Antibody Fv mutations against Daphnia heme-binding protein 1

Target, heme-binding protein 1 from Daphnia (possibly a single domain): MTSIRKDYEERIYPPQTWVRTSMRNNSREDCTYPMFWKLFNYISGQNGRQLKIPMTAPVSVLVQPDDDQCGGAAAGDLQTTFTMAFYIPAPFDQDPPEPNESSVTIEYRPELRIFVRTYGGFTNDRIDQEERCHLLASLTAEDREMVQQSQPGSVHYCAGYDPPLKLFFRRNEIWLPIIQPGLTGVNNQSDGITTILTP

Starting Fv: VH: EVQLVESGGGLVQPGGSLRLSCAASGFTISDYFMHWVRQAPGKGLEWVARINADGGSARYADSVKGRFTISADTSKNTAYLQMNSLRAEDTAVYYCSRLEDEEFFALGVWGQGTLVTVSS VL: DIQMTQSPSSLSASVGDRVTITCRASQDISNGLAWYQQKPGKAPKLLIYSAIFLQSGVPSRFSGSRSGTDFTLTISSLQPEDFATYYCQQIYSPKGTFGQGTKVEIK

In silico complex, binder last:
């Protein structure tokens, strides 16, 4: 793994199981609490086997805006699909219980290769956009090519390691997923490509 | 020790204005969501407004939208509620509160409140 | 906006009684509910967060539970110091709306 020590690193995650929920809104802030509570409900026993699953870190949020993310657009007017997910740890990951709520689903996320920018402090829609744009601008030409070859490059993940709104030693991350060569094929099965770019 | 102290309440005529202050100590307000909650005499609690930690995003109850403005001054570690076009129904004790992450967004820190009376 | 309907509006009970206060949400809010105690002339005090968790320093006679959109605060053995008004608040959304309150009077 050749990590660039400037403003980002490259990371590879093995296949992982996540529980997720999505909301569409022009403000991540207005979506964060409802999405959190839906997922918390699942891990607290609102599932087919009434299992309690440990809450994990990081929490990931896939951000899929309707429009371009860089360039200082009026963020408050953009409609965005946010998908929040909790990582499901062993031993629950191999056979996670079925969610009781239809808006909550299990994601079997494949091996994920990402470029990661880590930053501290508070985060919101504006800061998220600034940090993502910083990450994009800091990429090497080779790494930028890999991001551009991924499906519509307007999507990214925000990852948080701390409760929202917490101070000191906050660890926030921007994840830019990249696809392995040969994963961009078009067919009626969207699992591989859609999973990498769009859950 | 974490504390919130409200000030700036008083008697004001309908149509008038007041600015409430919420001075924080023991923590940095820019790291938290700060809320205003009010309670009319003999009545229940009513959420009024919230400002996010960076001071860039505010939300308001429908009853005060367009008349009240929540803000923060991080250099003074103080949140504010500017109340304009005051009405008799705005008469209440106004509490400042801090939203808690560890308590899943509950309001765990409260000030003592400041009374606003809107009367001719 | 999420409406919180709290009942009863008031009740009287004796020391030692089991007291139950109910709050119903107008939609699913998961465990996104907090309970507060307010004594006359004082600010509210957080009792229960996430519907079921007891705040630090709150006596164990207080408990919270959830069944769907119905939430319950229970005082297992009422004490003289429990004379207060109790409020639920949905903490599911940033516009955290409150229930109307329940006044508990002790005889």
């Amino acid at each position: 793994m050749t990590s660039i020590r400037k403003d980002y690193e490259e990371r590879i995650y093995p296949p992982q199981t996540w529980v997720r929920t999505s909301m569409r809104n022009n403000s991540r802030e207005d979506c964060t609490y409802p999405m959190f509570w839906k997922l918390f409900n699942y891990i607290s026993g609102q599932n087919g086997r009434q299992l309690k699953i440990p809450m994990t870190a990081p929490v990931s949020v896939l951000v899929q805006p309707d429009d371009d993310q860089c360039g200082g657009a009026a963020a408050g007017d953009l409609q965005t699909t946010f998908t929040m997910a909790f990582y499901i740890p062993a031993p629950f990951d191999q056979d996670p219980p079925e969610p009781n709520e239809s808006s909550v689903t299990i994601e079997y996320r494949p091996e994920l290769r990402i470029f990661v920018r880590t930053y501290g402090g508070f985060t919101n829609d504006r800061i998220d956009q600034e940090e993502r744009c910083h990450l994009l601008a800091s990429l090497t030409a080779e790494d930028r090519e890999m991001v551009q070859q991924s499906q519509p490059g307007s999507v990214h993940y925000c990852a948080g390691y701390d409760p929202p709104l917490k101070l000191f030693f906050r660890r926030n991350e921007i994840w830019l997923p990249i696809i392995q060569p040969g994963l961009t094929g078009v067919n009626n099965q969207s699992d591989g490509i859609t999973t990498i770019l769009t859950p | 020790e974490v504390q919130l102290v409200e000030s700036g309440g008083g008697l004001v005529q309908p149509g008038g204005s007041l600015r409430l202050s919420c001075a924080a100590s023991g923590f940095t307000i820019s790291d938290y969501f700060m809320h205003w909650v009010r309670q009319a005499p003999g009545k229940g609690l009513e959420w009024v407004a919230r400002i996010n930690a960076d001071g860039g995003s505010a939300r308001y109850a429908d009853s005060v939208k367009g008349r009240f403005t929540i803000s923060a001054d991080t250099s003074k570690n103080t949140a504010y509620l500017q109340m304009n076009s005051l009405r008799a129904e705005d008469t209440a004790v106004y509490y400042c509160s801090r939203l808690e992450d560890e308590e899943f967004f509950a309001l765990g820190v409260w000030g003592q409140g400041t009374l606003v009376t809107v009367s001719s | 906006d999420i409406q919180m309907t709290q009942s009863p509006s008031s009740l009287s009970a004796s020391v030692g009684d089991r007291v139950t206060i109910t709050c119903r949400a107008s939609q699913d809010i998961s465990n996104g509910l907090a309970w507060y105690q307010q004594k006359p002339g004082k600010a509210p005090k957080l009792l229960i967060y996430s519907a079921i968790f007891l705040q630090s320093g709150v006596p164990s006679r207080f408990s919270g539970s959830r069944s769907g959109t119905d939430f319950t605060l229970t005082i297992s053995s009422l004490q003289p110091e429990d004379f207060a008004t109790y409020y639920c608040q949905q903490i599911y959304s940033p516009k955290g709306t409150f229930g109307q309150g329940t006044k508990v009077e002790i005889k």

The site combines a helical stretch, from Glu29 to Asn41, with the regions around Phe122 and Leu165. CDR-H2 starts out facing acidic Glu29 and Asp30 as well as Phe122, while CDR-H3 and the light chain gather around Tyr33, Phe36 and Trp37.

Antibody residues are marked HC (heavy chain) or LC (light chain), unmarked residues belong to the target, and numbering is sequential along each chain. Each variant is built on and compared with the baseline, the best design up to that point. All structures and changes in binding are predictions, not measurements.

1. Computationally, the variant carrying HC R50S and LC S93A binds much less favorably than the baseline. No reliable pose emerges. HC Arg50 in CDR-H2 forms a salt bridge with Glu29 that serine cannot make, whereas LC Ser93 only grazes Tyr33. The lost charge is the likelier cause, though the two are not tested separately.

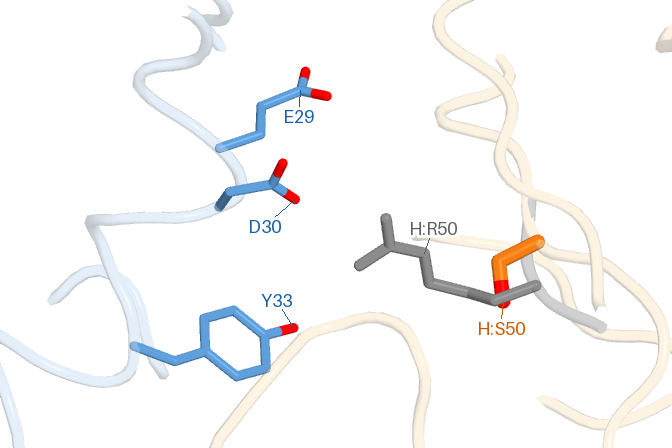
HC R50S near Glu29, Asp30 and Tyr33, with the old side chain gray, the new one orange and target residues blue. These views use one predicted model apiece and draw its polar contacts as dashes; only those that persist from model to model count as bonds in the text.

2. With LC Y92I and LC P94L in CDR-L3, predicted binding suffers badly. The complex cannot be modelled with confidence. In the baseline, LC Tyr92 lies against Pro34 and Trp37, and LC Pro94 against Tyr33. Both replacements are hydrophobic, so shape may be the problem.

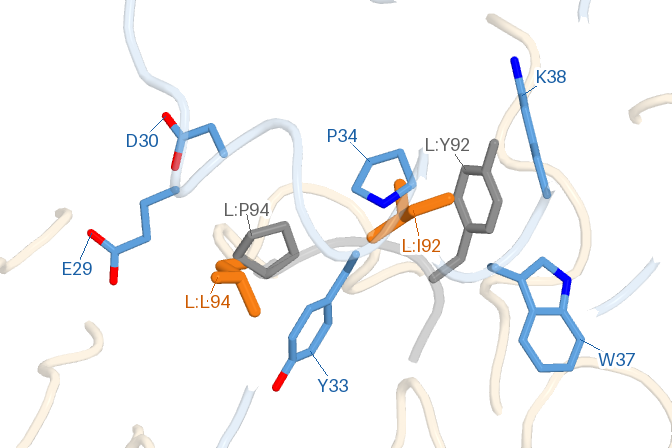
LC Y92I and LC P94L beside Glu29, Tyr33, Pro34 and Trp37.

3. With HC F33Y, the modelled association seems to hold. This CDR-H1 ring keeps its packing on Leu165 but leaves Glu29, and HC Glu102 loses its salt bridge to Lys166. The added hydroxyl brings no evident benefit, so the baseline stays.

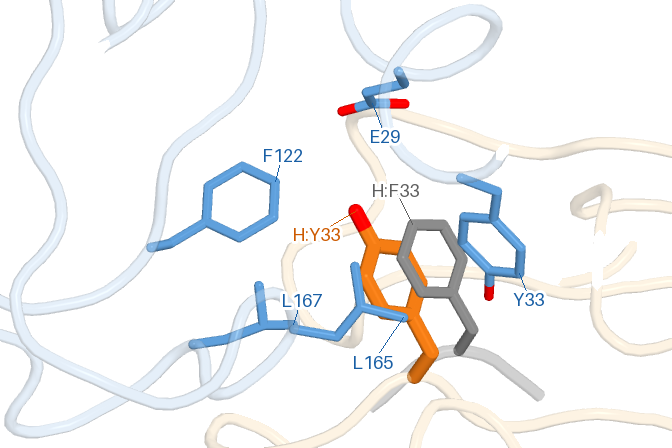
HC F33Y with Glu29, Phe122, Leu165 and Leu167.

4. HC D31N, HC A53E and LC S30I together produce equivalent predicted binding. HC residue 31 trades packing on Leu167 for a backbone hydrogen bond to Arg170, and HC residue 53 trades packing on Phe122 for a bond to its backbone. LC Ile30 adds contact with Lys38 but cannot keep serine's bond to the Trp37 backbone. The links from HC Glu102 to Lys166 and LC Arg66 to Asn41 also go. Gains and losses may cancel, and nothing is kept.

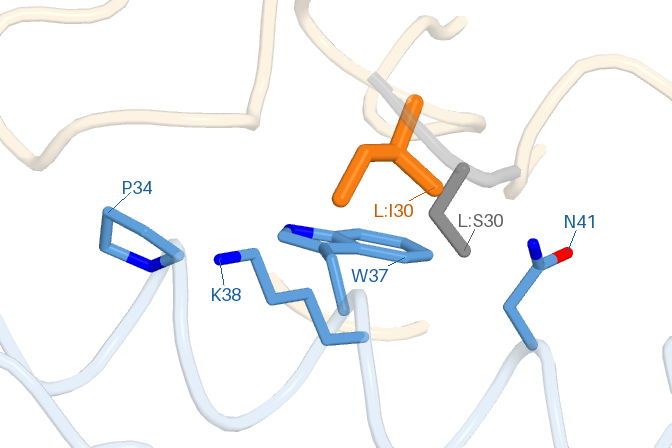
LC S30I beside Pro34, Trp37, Lys38 and Asn41.

5. The variant carrying LC G32F is computed to bind far less well, and has no dependable pose. LC Gly32 in CDR-L1 sits at the edge of Trp37. A phenyl ring probably crowds that tryptophan or distorts the loop.

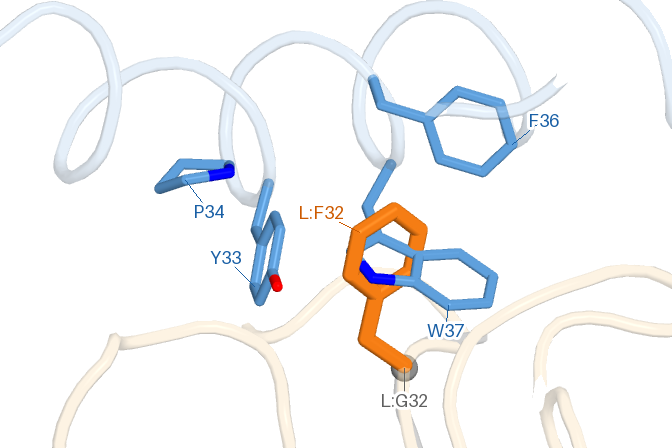
LC G32F laid onto the earlier pose, near Tyr33, Phe36 and Trp37.

6. For HC F104Y, predicted binding suffers severely, leaving the placement uncertain. HC Phe104 in CDR-H3 nestles against Phe36, Trp37 and Phe40. Tyrosine adds just a hydroxyl, which suggests that this aromatic patch lacks either room or a polar partner for it.

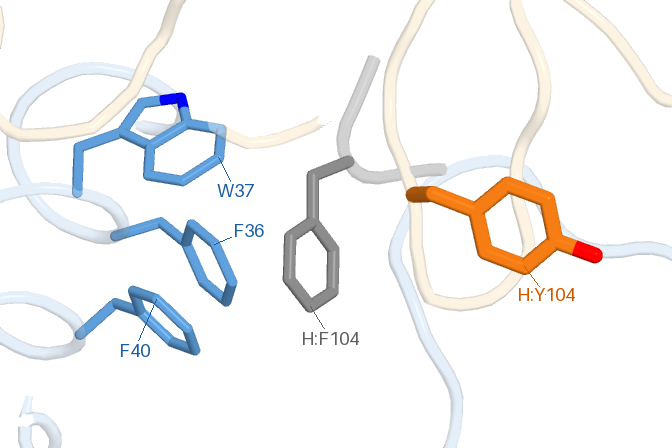
HC F104Y laid onto the earlier pose, with Phe36, Trp37 and Phe40.

7. With HC E102D, the association seems unchanged in the model. The shorter CDR-H3 acid loses the Lys166 salt bridge and finds no stable partner, while HC Asp101 loses its bonds to the Leu165 and Lys166 backbone. As in variants 3 and 4, the bridge appears dispensable. The baseline stays.

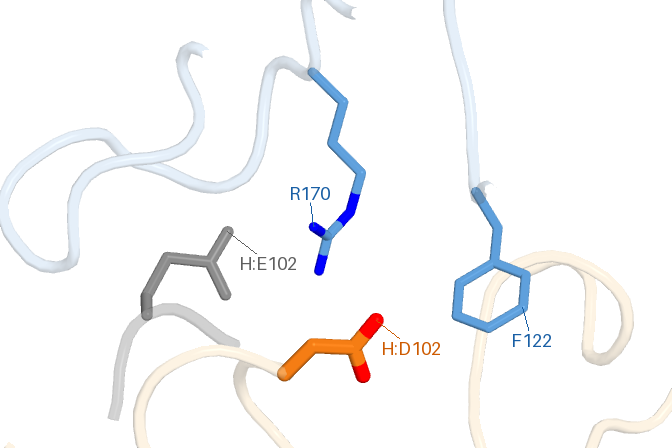
HC E102D near Phe122 and Arg170, with the old binder laid onto the new pose.

8. Combining HC R50Y, HC R59E and LC Y92R produces much looser predicted binding. No trustworthy pose is found. The two HC mutations remove the arginines paired with Glu29 and Asp30 and bring an acid toward them, while the LC mutation replaces the ring against Pro34 and Trp37 with a charge. Any of these could contribute.

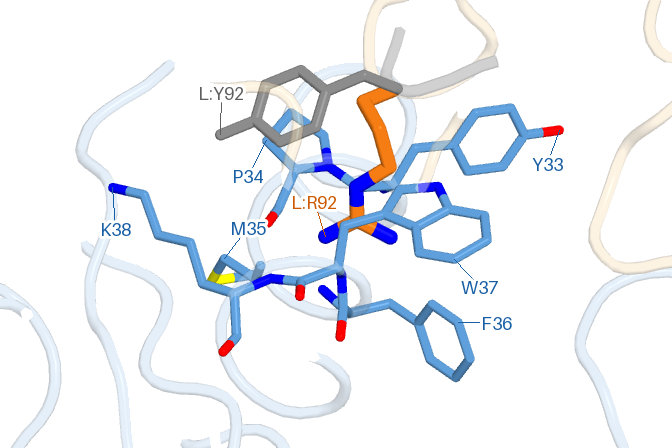
LC Y92R laid onto the earlier pose, near Pro34, Trp37 and Lys38.

9. Computationally, HC F105L with LC Y92Q compares very unfavorably with the baseline, and the binding mode is unresolved. HC Phe105 spans Tyr33, Phe36, Trp37, Pro164 and Leu165, a surface that leucine would probably cover less well. LC Tyr92 is lost too, so neither ring can be singled out.

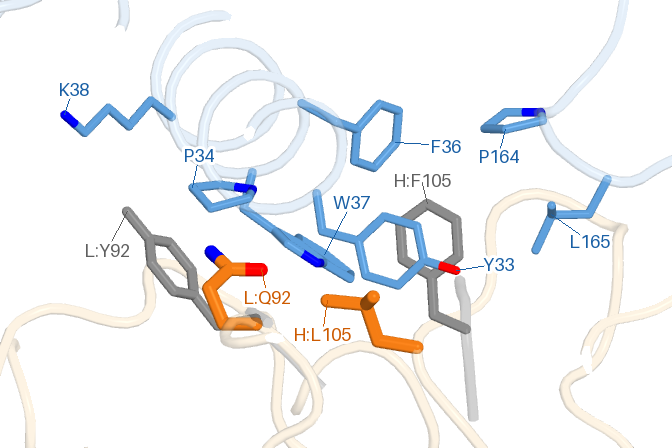
HC F105L and LC Y92Q laid onto the earlier pose, with Tyr33, Pro34, Trp37 and Leu165.

10. With HC F33W, HC D54E and HC D101E, predicted binding improves. HC Trp33 keeps Glu29 and reaches Phe122 in place of Leu165. HC residue 54 exchanges its Phe122 and Asn124 contacts and its Arg126 salt bridge for a backbone hydrogen bond to Arg126. HC residue 101 gives up its hold on Pro163 through Lys166 and forms a salt bridge with Arg170, while HC Phe105 leaves Pro164. Longer reach may help, but the credit cannot be divided. All three enter the baseline.

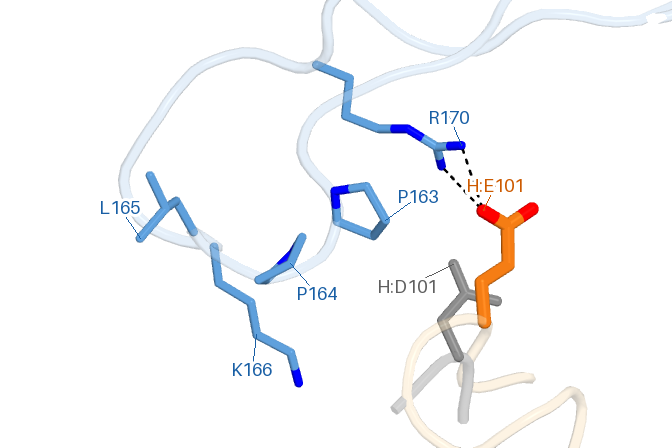
HC D101E with Pro163 through Lys166 and Arg170.

11. With HC G55I, the modelled association seems to strengthen. Glycine at this CDR-H2 position only brushes Asn124 and Arg126, whereas isoleucine packs against Phe122, Asn124 and Ile127, plausibly covering unused hydrophobic surface. HC Arg50 gains a hydrogen bond to Tyr33, HC Glu54 switches its bond from Arg126 to the Phe122 backbone, and HC Trp33 leaves Phe122. The mutation is carried forward.

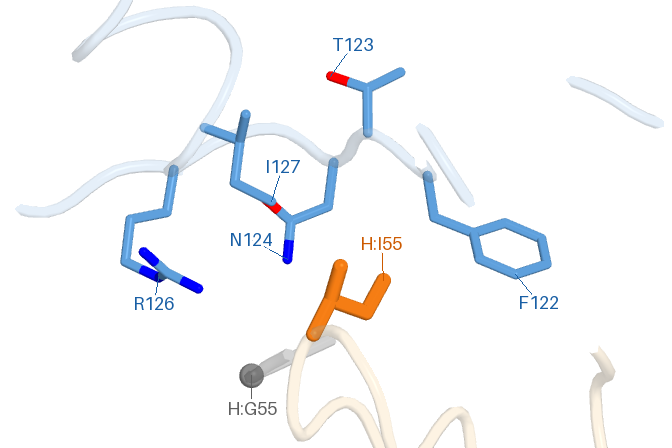
HC G55I beside Phe122, Asn124, Arg126 and Ile127.

12. LC Y92D produces far looser predicted binding than the baseline. Aspartate still touches Pro34 but no longer Trp37, and the contacts of HC Glu102 with Leu165 and LC Arg66 with Asn41 disappear. This isolated change, together with variants 2, 8 and 9, suggests that the position needs a broad ring against Trp37.

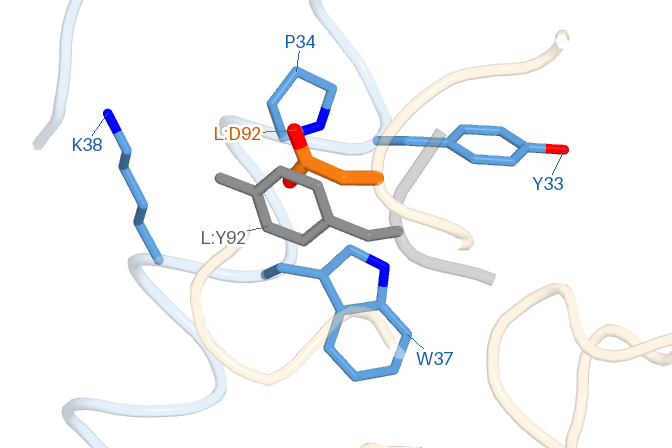
LC Y92D with Tyr33, Pro34, Trp37 and Lys38.

13. The variant carrying HC N52G, LC S30D and LC S93N is computed to bind much more weakly. HC residue 52 loses its packing on Phe122, and HC Glu54 also lets go there, although HC Trp33 gains Phe122 and Leu165. LC Asp30 loses serine's bond to the Trp37 backbone and sits near the target's Glu101, a like charge. LC residue 93 remains peripheral. Lost packing and repulsion are both plausible causes.

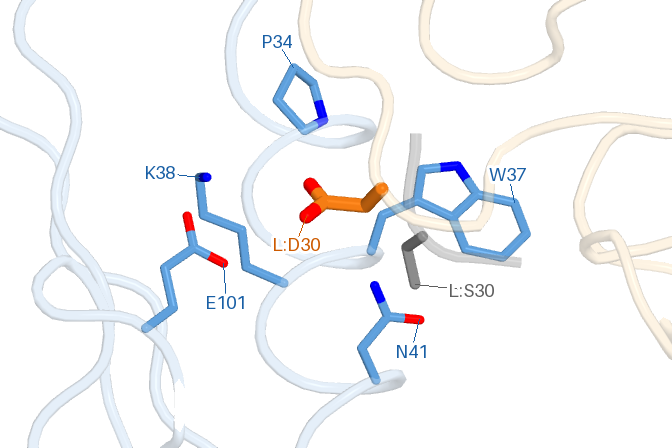
LC S30D near Trp37, Lys38, Asn41 and the target's Glu101.

14. For HC L99I with LC S50G, predicted binding suffers. HC residue 99 has only a glancing contact with Tyr33 either way. In CDR-L2, glycine gives up most of serine's packing on Trp37, which may outweigh a new contact between LC Phe53 and Phe40.

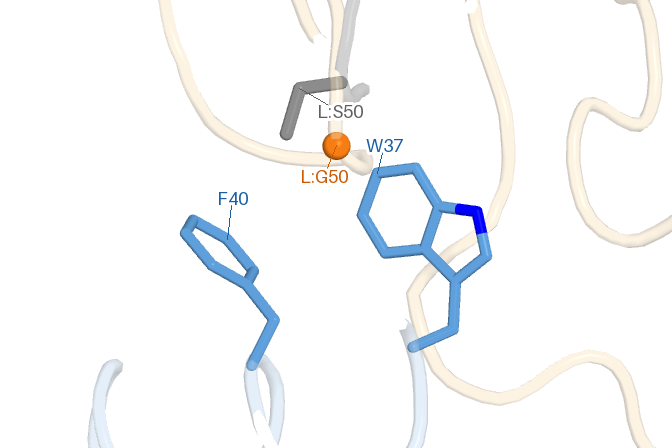
LC S50G with Trp37 and Phe40.

15. With LC G32V, the modelled association seems to deteriorate sharply, and no convincing pose remains. Valine is much smaller than the phenylalanine of variant 5 yet fares similarly. This spot beside Trp37 probably needs glycine's minimal size or its backbone freedom.

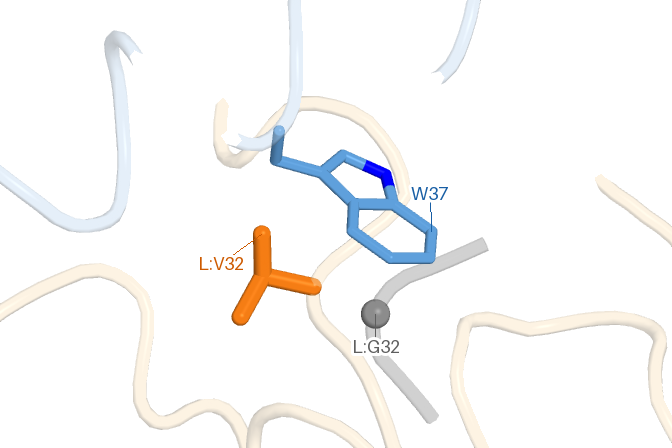
LC G32V next to Trp37.

16. LC S50Q with LC S93V produces much looser predicted binding. LC Gln50 still packs on Trp37 and LC Val93 gains Pro34, so the local contacts do not explain the drop. Elsewhere, HC Arg50 loses its bond to Tyr33, HC Arg59 its packing on Glu29, and HC Glu101 its bridge to Arg170. The bulkier side chains may shift the whole Fv.

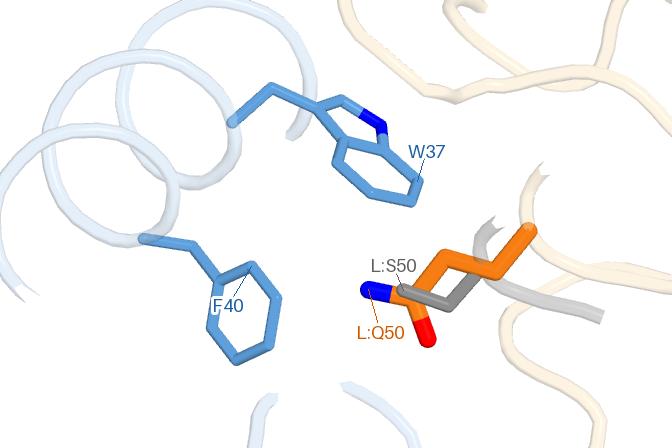
LC S50Q beside Trp37 and Phe40.

17. Computationally, the variant carrying HC S57Q and LC P94I compares favorably with the baseline. HC Ser57 in CDR-H2 scarcely reaches Glu29, but the longer glutamine hydrogen-bonds to both Glu29 and Asn124. LC Ile94 keeps proline's packing on Tyr33 and adds Glu29. Either could supply the gain, and both are kept.

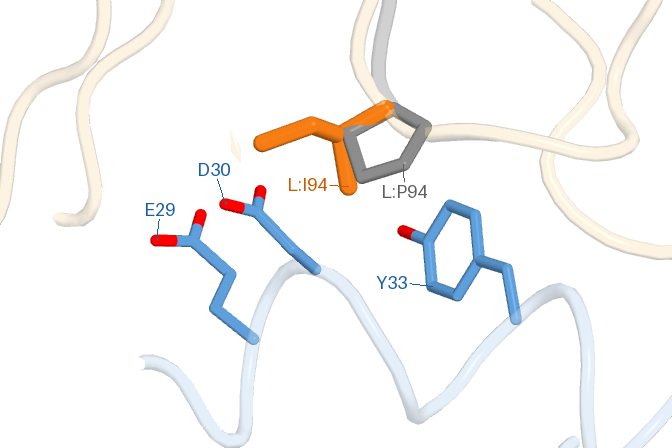
LC P94I with Glu29, Asp30 and Tyr33.

Variant 17 is the best design overall, with a confidently modelled interface and far better predicted binding than the start. It carries HC F33W, D54E, G55I, S57Q and D101E, plus LC P94I.

Final Fv: VH: EVQLVESGGGLVQPGGSLRLSCAASGFTISDYWMHWVRQAPGKGLEWVARINAEIGQARYADSVKGRFTISADTSKNTAYLQMNSLRAEDTAVYYCSRLEEEEFFALGVWGQGTLVTVSS VL: DIQMTQSPSSLSASVGDRVTITCRASQDISNGLAWYQQKPGKAPKLLIYSAIFLQSGVPSRFSGSRSGTDFTLTISSLQPEDFATYYCQQIYSIKGTFGQGTKVEIK

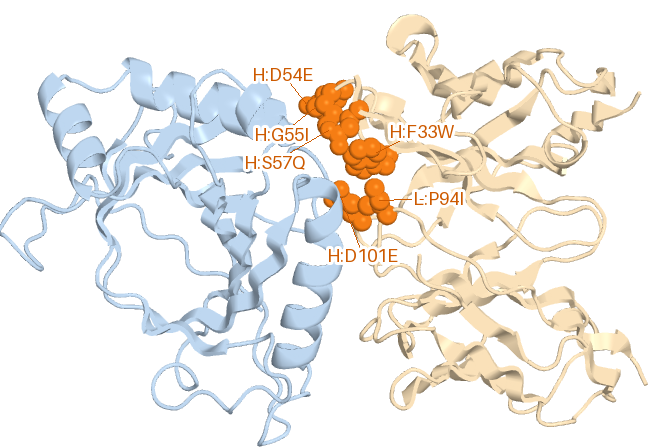
The final complex, with the target pale blue, the Fv pale orange and the side chains that differ from the start as orange spheres.

The predictions favor a close, largely aromatic fit around Trp37, made by HC Phe104, HC Phe105 and LC Tyr92, with glycine at LC 32. Single mutations support this at HC 104, LC 92 and LC 32, while the case for HC Phe105 and for the small serines at LC 50 and 93 rests on combinations. Around Phe122 and Ile127, a branched hydrophobic side chain at HC 55 is favored.

On evidence from combined mutations, the predictions also favor arginines at HC 50 and 59 facing Glu29 and Asp30, a long amide at HC 57, isoleucine at LC 94, and glutamate at HC 101 reaching Arg170. The Lys166 salt bridge appears optional. They argue against bulk at LC 32, a hydroxyl on the HC 104 ring, loss of the LC 92 ring and, more tentatively, acids placed near the target's Glu29, Asp30 or Glu101.